Reading a two-helix binder against a Glycosyl transferase family 28 C-terminal domain-containing protein (unclassified Bacteroidota)

Target sequence, possibly one domain of the full protein: MDIYRNVAVISGLEPHRTILQERLLKLFARKAEKSLIVEGKPADTVRHRQIYGVDVVSHLDDTDLAFVLQNADNIYCRSGYSTLMDLYALGINRATLIPTPGQTEQEYLAEYFANKGFEVMKQWEV
Starting binder, a 66-residue minibinder: MTQEEFERRVRRDLKAFLARHAPMAIRRAARVLRKTGSRERAGKILEFAGGLMRDRYRIVMEEARQ

Computed backbone of the complex, before any changes:
């Protein structure tokens, strides 16, 4: 598994999953460092492709996901309870949280963790 | 609002918060332990949930004093 300095782990339902992915693709395409987007689309096989020089994978198993997250400089993800539990369990204390618009629990958790050293961006600001 | 009404609202908020988050954390900790064997990671999941619930209690109580 390669090391990526910028990693996005996307989750949640459409259409917001796709909207966030497209915005992060544009953001990452401008960066010089290697970038990965994990789509959050589990399937029988992992699909890998490159778009605008950004690696895009359908999903990762637990081992590969932990590796890419623990080696990333910049992590972008939703502020979901499961995602935040996973980050904490891996000892990861920094990420940019992007709550799903209109999802009050994600918005609450993003605000909660903004006071704990996480960055927060609204989806339209990405 | 009376003190009793206030306490009832606080208790309801905390109960709903626990009902939403505690089972999820328990299931996640169990899954992590089963799949990785890591007691440390599973313990961190439970620690995360406990901290979130404790801070929710503190926030709700401080809002009540305002």
């Amino acid at each position: 598994m390669d090391i990526y300095r910028n990693v996005a782990v996307i989750s949640g339902l459409e259409p917001h999953r796709t909207i966030l992915q497209e915005r992060l693709l544009k953001l990452f395409a401008r960066k010089a460092e290697k970038s990965l987007i994990v789509e959050g689309k589990p399937a029988d096989t992992v699909r890998h492709r490159q778009i605008y020089g950004v690696d895009v994978v359908s999903h990762l198993d637990d081992t590969d996901l932990a590796f890419v997250l623990q080696n990333a400089d910049n992590i972008y993800c939703r502020s979901g309870y499961s995602t935040l539990m996973d980050l904490y369990a891996l000892g990861i204390n920094r990420a940019t949280l992007i709550p799903t618009p209109g999802q009050t629990e994600q918005e609450y958790l993003a605000e909660y963790f903004a006071n704990k050293g996480f960055e927060v961006m609204k989806q339209w600001e990405v | 609002m009376t003190q009793e009404e206030f306490e009832r609202r606080v208790r309801r908020d905390l109960k709903a918060f626990l009902a939403r988050h505690a089972p999820m954390a328990i299931r996640r900790a169990a899954r992590v332990l089963r799949k990785t064997g890591s007691r440390e990671r599973a313990g961190k999941i439970l620690e995360f949930a406990g901290g979130l619930m404790r801070d929710r209690y503190r926030i709700v109580m401080e809002e009540a004093r305002q």

The structures and the outcomes here all come from a prediction model; nothing was measured in an assay. Whether any of these designs really binds is unknown.

The site on the target is mostly helical. The target's Y81, L84, M85, Y88 and F113 form a greasy, aromatic-rich patch, with A89, L90, L109 and Y112 nearby, and the acids D62, D86 and E105 lie around it. Two binder helices cover this surface. From helix 1, the binder's R20, R28, R31 and K35 pair with those acids, while H21 touches the target's Y81 and E105. From helix 2, the binder's F48 sits on the greasy patch, I45 and L52 flank it, and D55 hydrogen-bonds to the target's Y112. Each design below changes the best one so far, called the parent.

Q: What happens with H21->N/F48->W, one change on each helix?
A: This design is predicted to bind much more weakly, and the parent stays. H21 contacts the target's Y81 and E105, and F48 fills the patch from Y81 to F113. With both changed, the model finds no reliable pose, so there are no new contacts to read. Asparagine is smaller than histidine and tryptophan bulkier than phenylalanine, so either may fit poorly.

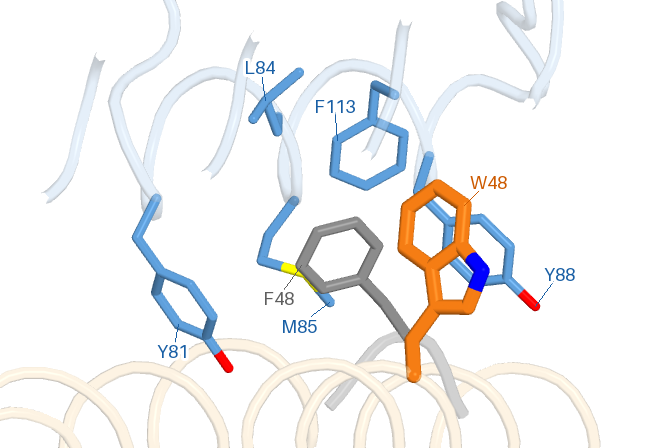
F48->W, with the old side chain in gray, the new one in orange and the target's Y81, L84, M85, Y88 and F113 in blue. Only one of the repeated predictions is pictured each time, with dashes for its possible hydrogen bonds; a bond that most other predictions lack is treated as absent in the text.

Q: And I45->V/D55->S, both on helix 2?
A: Predicted affinity falls sharply, and the parent is kept. I45 rests against the target's M85 and A89; D55 hydrogen-bonds to Y112 and pairs with K116. The changed design has no trustworthy pose. Serine has no charge to offer K116 and valine is slightly smaller than isoleucine, so both may cost something, but the pair cannot be separated.

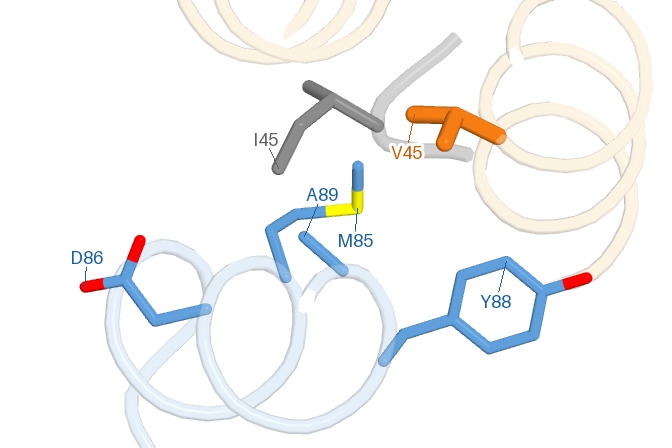
I45->V beside the target's M85, D86, Y88 and A89.

Q: How does L18->M/K44->A do?
A: It outperforms the parent in silico and becomes the new parent. L18 has no steady target contact before or after. K44 lies along the target's Y88 and A89, and alanine keeps only a light touch there. The binder's M24 gains the target's M85, while R20 loses its salt bridge with E105 and E47 loses Y88. More contacts go than come, so they don't explain the gain.

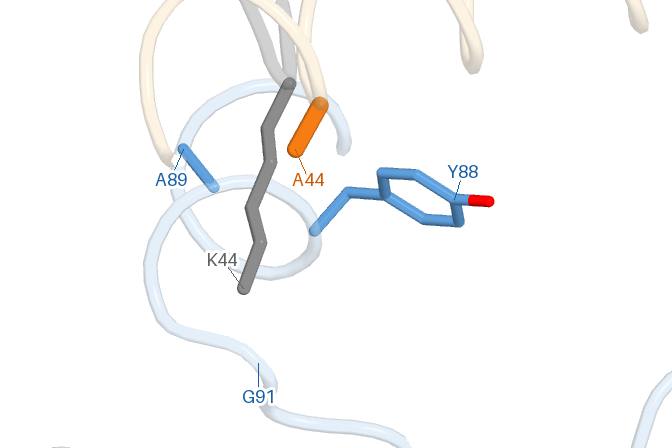
K44->A beside the target's Y88, A89 and G91.

Q: What if the greasy contacts are resized, with M24->A/I45->W?
A: The design scores far below the parent, which remains. M24 sits against the target's Y81 and M85, and I45 against M85 and A89. The model no longer places the binder with any confidence. Alanine probably gives up greasy surface at 24, and tryptophan may be too bulky at 45.

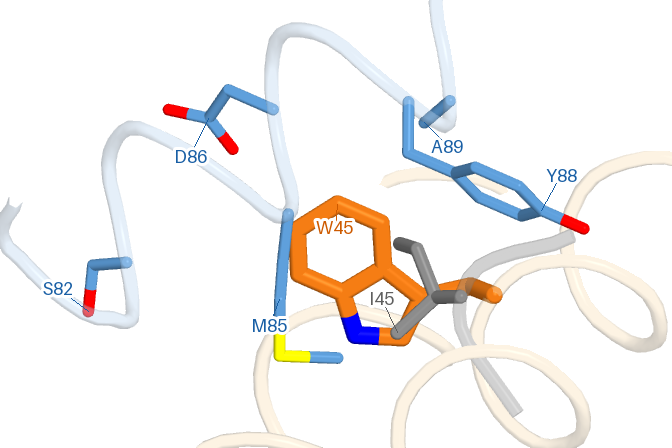
I45->W beside the target's S82, M85, D86, Y88 and A89.

Q: What does H21->V/R41->E do?
A: It is predicted to impair binding, though less severely than the designs that lose their pose; the parent stays. V21 still touches the target's Y81 but loses the backbone hydrogen bond there and the hydrogen bond to E105. E41 keeps R41's contact with A89. R20 regains its E105 salt bridge, yet F17 loses Y108. Valine cannot answer E105's charge, which likely contributes.

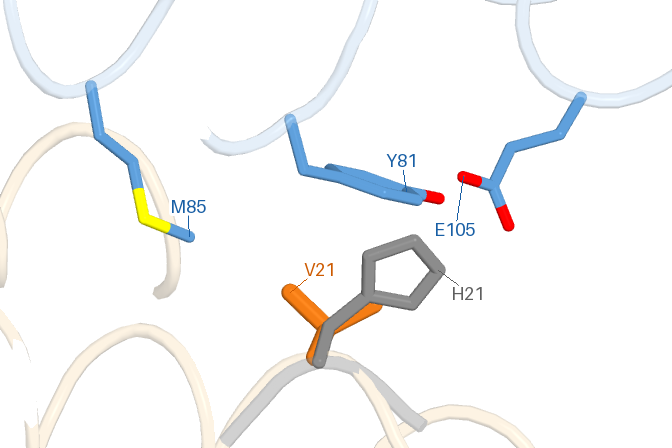
H21->V beside the target's Y81, M85 and E105.

Q: Does F17->H/F48->W change the picture?
A: Yes, and heavily: the design underperforms in silico by a wide margin and is not carried forward. F17 touches the target's Y108, and F48 covers the central patch. No dependable pose comes back. Histidine is more polar than phenylalanine and tryptophan is larger, so both contacts may suffer.

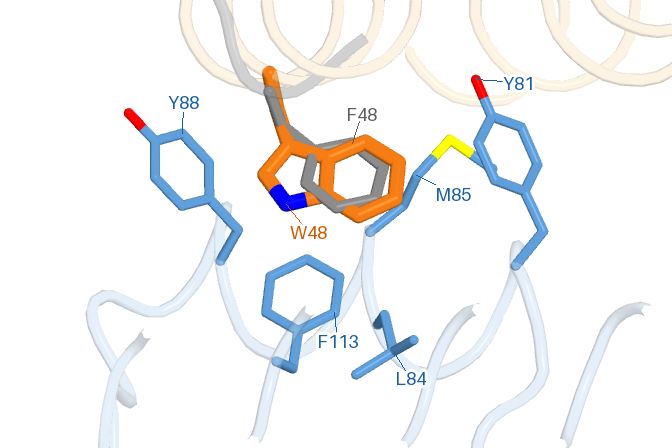
F48->W beside the target's Y81, L84, M85, Y88 and F113.

Q: What about larger side chains at two alanines, A25->L/A44->V?
A: Predicted affinity drops steeply, so the parent holds. A25 lightly touches the target's Y81 and M85, and A44 does the same with Y88 and A89. The enlarged pair yields no pose worth reading. Crowding is a plausible cause, at either position or both.

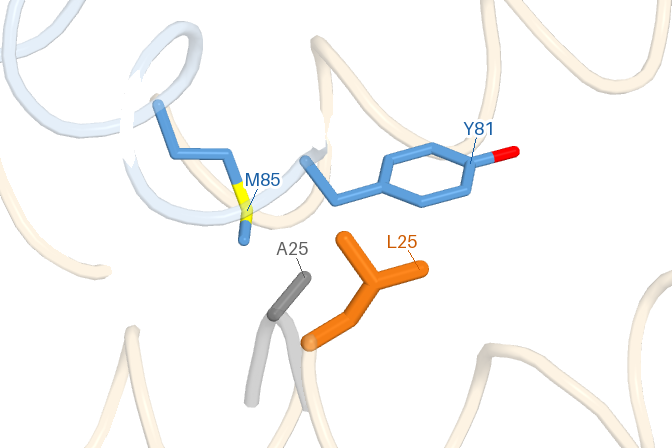
A25->L beside the target's Y81 and M85.

Q: And A25->G/R28->F, both on helix 1?
A: This one is predicted to bind far more weakly, leaving the parent in place. R28 lies against the target's M85 and forms a salt bridge with D86; A25 touches Y81 and M85 lightly. The pose becomes unreliable. Phenylalanine has no charge for D86, and glycine tends to loosen a helix, so either could hurt.

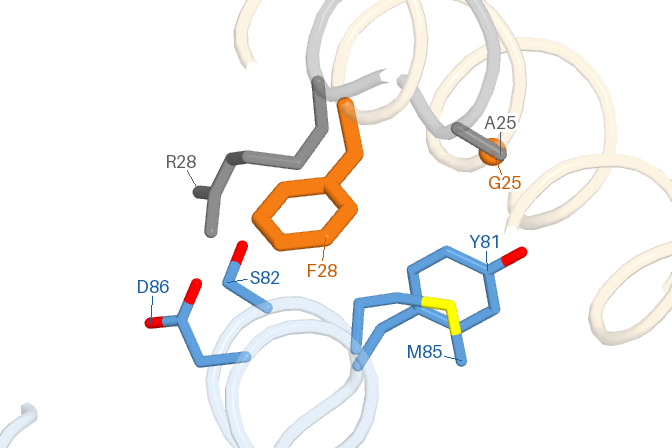
A25->G and R28->F beside the target's Y81, S82, M85 and D86.

Q: What does F48->Y/D55->G do on helix 2?
A: It scores far below the parent and is dropped. The binder settles in a different pose: Y48 leaves the greasy patch and only grazes the target's G102 and Q103, while G55 has no steady contact where D55 held Y112. Tyrosine's added polarity may suit the patch badly, but glycine also removes a whole side chain.

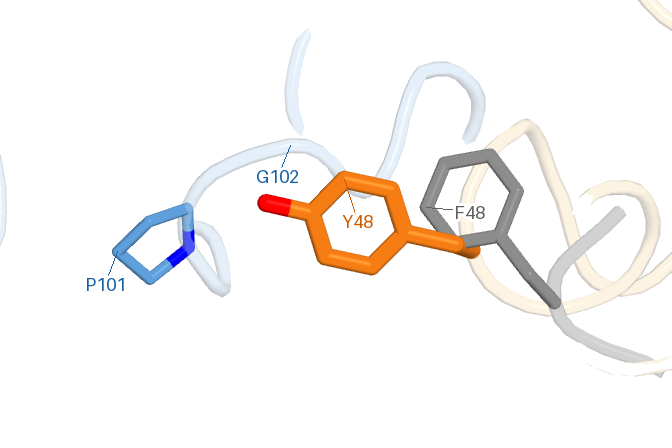
F48->Y near the target's P101 and G102, with the old binder laid onto the new pose.

Q: How does R41->K/R56->Y fare?
A: Binding is predicted to be strongly impaired, and the parent is retained. R41 rests on the target's A89 and R56 on Y108. After the changes the model cannot settle the complex. Lysine keeps the positive charge at 41, so loss of charge there is not the answer, and the old contacts don't say which change matters more.

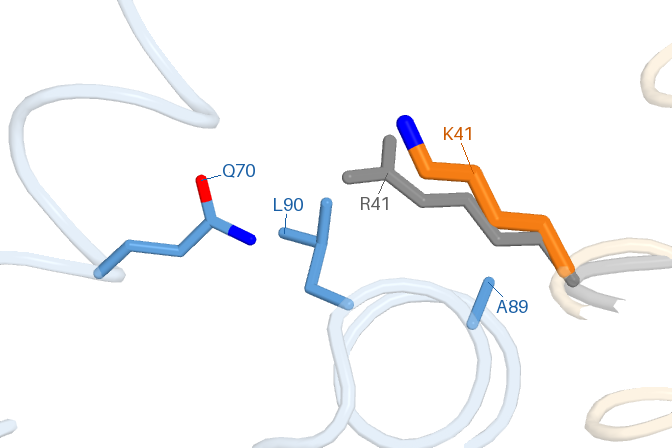
R41->K beside the target's Q70, A89 and L90.

Q: What if lysine returns at 44, in A44->K/R58->E?
A: The design is predicted to bind more tightly and becomes the new parent. K44 again lies along the target's Y88 and A89, where A44 had only a light touch, and E47 regains its hydrogen bond to Y88. Position 58 has no steady target contact either way. Lysine's longer chain probably helps cover this edge, though R58->E came along with it.

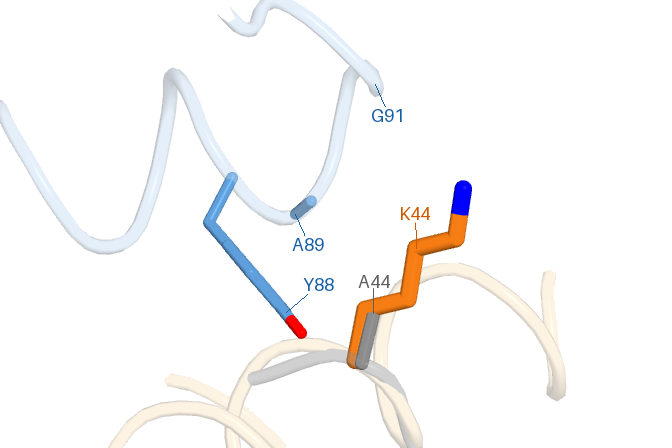
A44->K beside the target's Y88, A89 and G91.

Q: What does R31->I/K44->F do?
A: Predicted affinity falls a long way, and the parent stays. R31 makes a salt bridge with the target's D62, and K44 covers Y88 and A89. Neither contact can be followed, because the new pose is not credible. Isoleucine cannot pair with an acid, a likely cost, while phenylalanine's share is unknown.

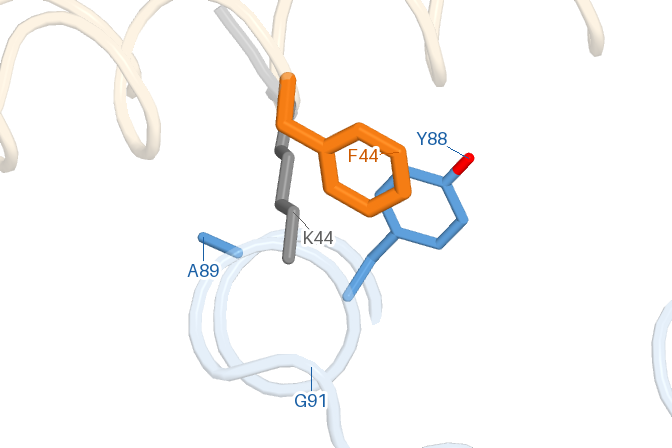
K44->F beside the target's Y88, A89 and G91, with the variant laid onto the earlier design's pose.

Q: And H21->R/A30->R, adding two arginines to helix 1?
A: This design scores above the parent and replaces it. R21 keeps the backbone hydrogen bond and the contact with the target's Y81, and now forms a salt bridge with E105. R20 regains its own bridge to E105. F17 loses Y108, and D55 loses K116. R30 has no steady contact. Arginine's full charge beside an acid is the likeliest help, though A30->R is not ruled out.

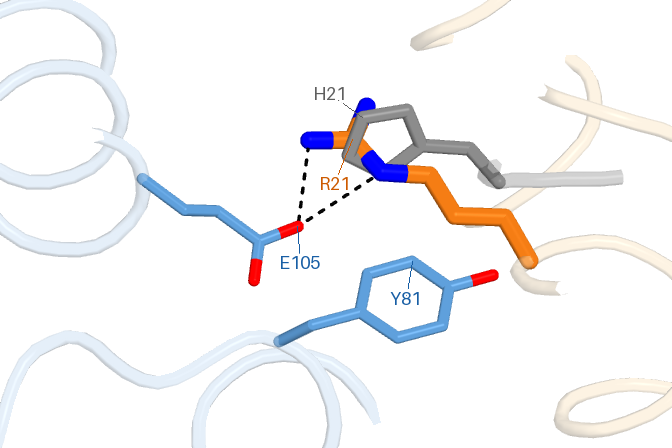
H21->R beside the target's Y81 and E105.

Q: What happens with F48->M/D55->N?
A: It is predicted to bind much more weakly, so the parent remains. The binder shifts to another pose, where M48 just grazes the target's G102 and T104 and N55 has no steady contact. The greasy patch and Y112 both lose their partners. Methionine is greasy but not aromatic, which may matter at 48.

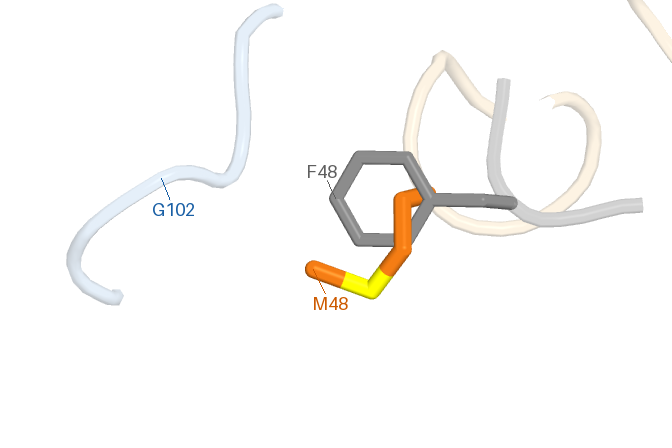
F48->M near the target's G102, with the old binder laid onto the new pose.

Q: Does F17->Y/A19->L matter, when neither residue has a steady contact in the parent?
A: It does: the design falls far short of the parent in silico and is set aside. Y17 lightly touches the target's Y81 and L19 touches nothing steadily. K35 gains a salt bridge with D62 while R20 loses the one with E105. That exchange does not account for so large a drop.

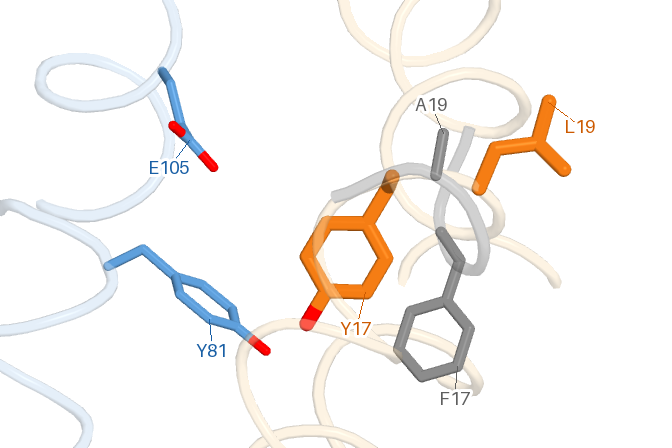
F17->Y and A19->L beside the target's Y81 and E105.

Q: What about R41->A/F48->W?
A: The prediction worsens greatly, and the parent is kept. Here the pose survives, and W48 touches the same five target residues as F48. A41, however, loses A89, K44 loses Y88 and A89, and R20 loses E105. Alanine is too short to replace arginine's reach, a probable part of the loss; tryptophan's part stays unclear.

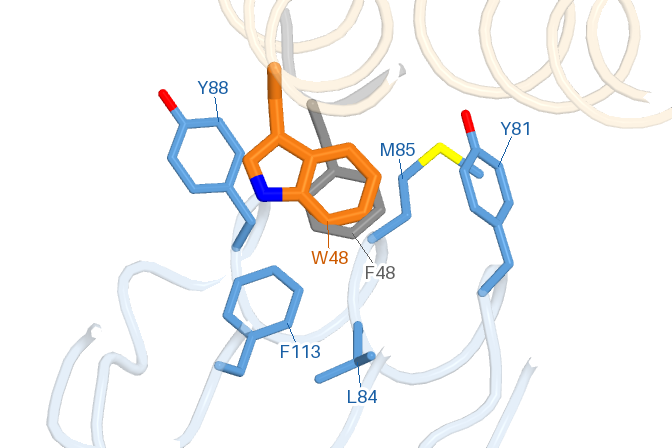
F48->W beside the target's Y81, L84, M85, Y88 and F113.

Q: And R41->N/F48->V?
A: Binding is again predicted to be much weaker, and the parent stands. R41 touches the target's A89 and F48 fills the patch, but the new design has no pose to rely on. Valine is smaller and not aromatic, so it probably leaves the patch underfilled.

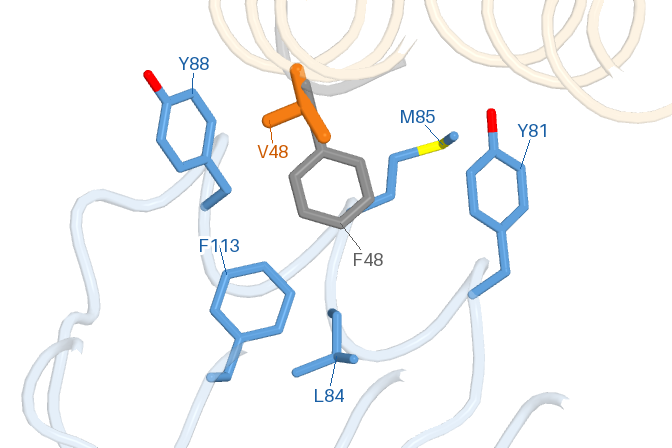
F48->V beside the target's Y81, L84, M85, Y88 and F113, with the variant laid onto the earlier design's pose.

The best design overall is the one that gained H21->R/A30->R. It also carries L18->M and R58->E, has its original lysine at 44, and is predicted to be far better than the start: MTQEEFERRVRRDLKAFMARRAPMAIRRARRVLRKTGSRERAGKILEFAGGLMRDRYEIVMEEARQ

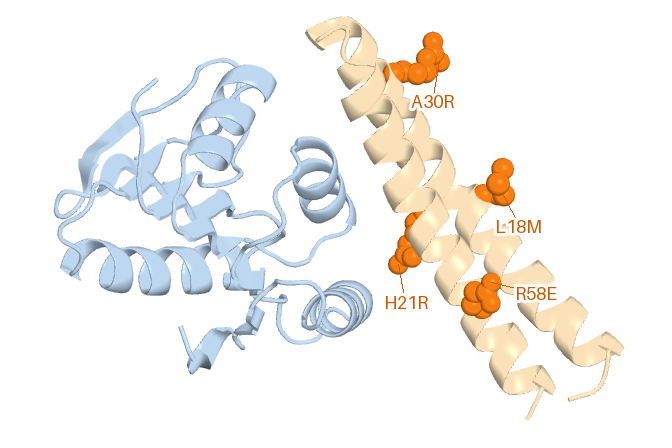
The whole final complex, target pale blue and binder pale orange, with the side chains that differ from the start as orange spheres.

What does this target want from a binder? The predictions favor phenylalanine at 48, on the patch of Y81, L84, M85, Y88 and F113. Tryptophan, tyrosine, methionine and valine all came with large losses, though always alongside another change. Around the patch, they favor positive charge facing the target's acids: arginine at 21 for E105, at 28 for D86 and at 31 for D62. At 21, asparagine and valine fell in designs that did worse, and arginine rose in one that did better.

On helix 2, keep isoleucine at 45, arginine at 41 against A89, and aspartate at 55 for Y112; every replacement tried there came in a losing pair. Lysine suits 44, and alanine was tolerated, but valine and phenylalanine sat in heavy losers. Keep alanine at 25, since both leucine and glycine accompanied large drops. Avoid resizing the greasy contacts or removing charges that face acids. Because changes came in pairs, these are leanings, best tested one change at a time.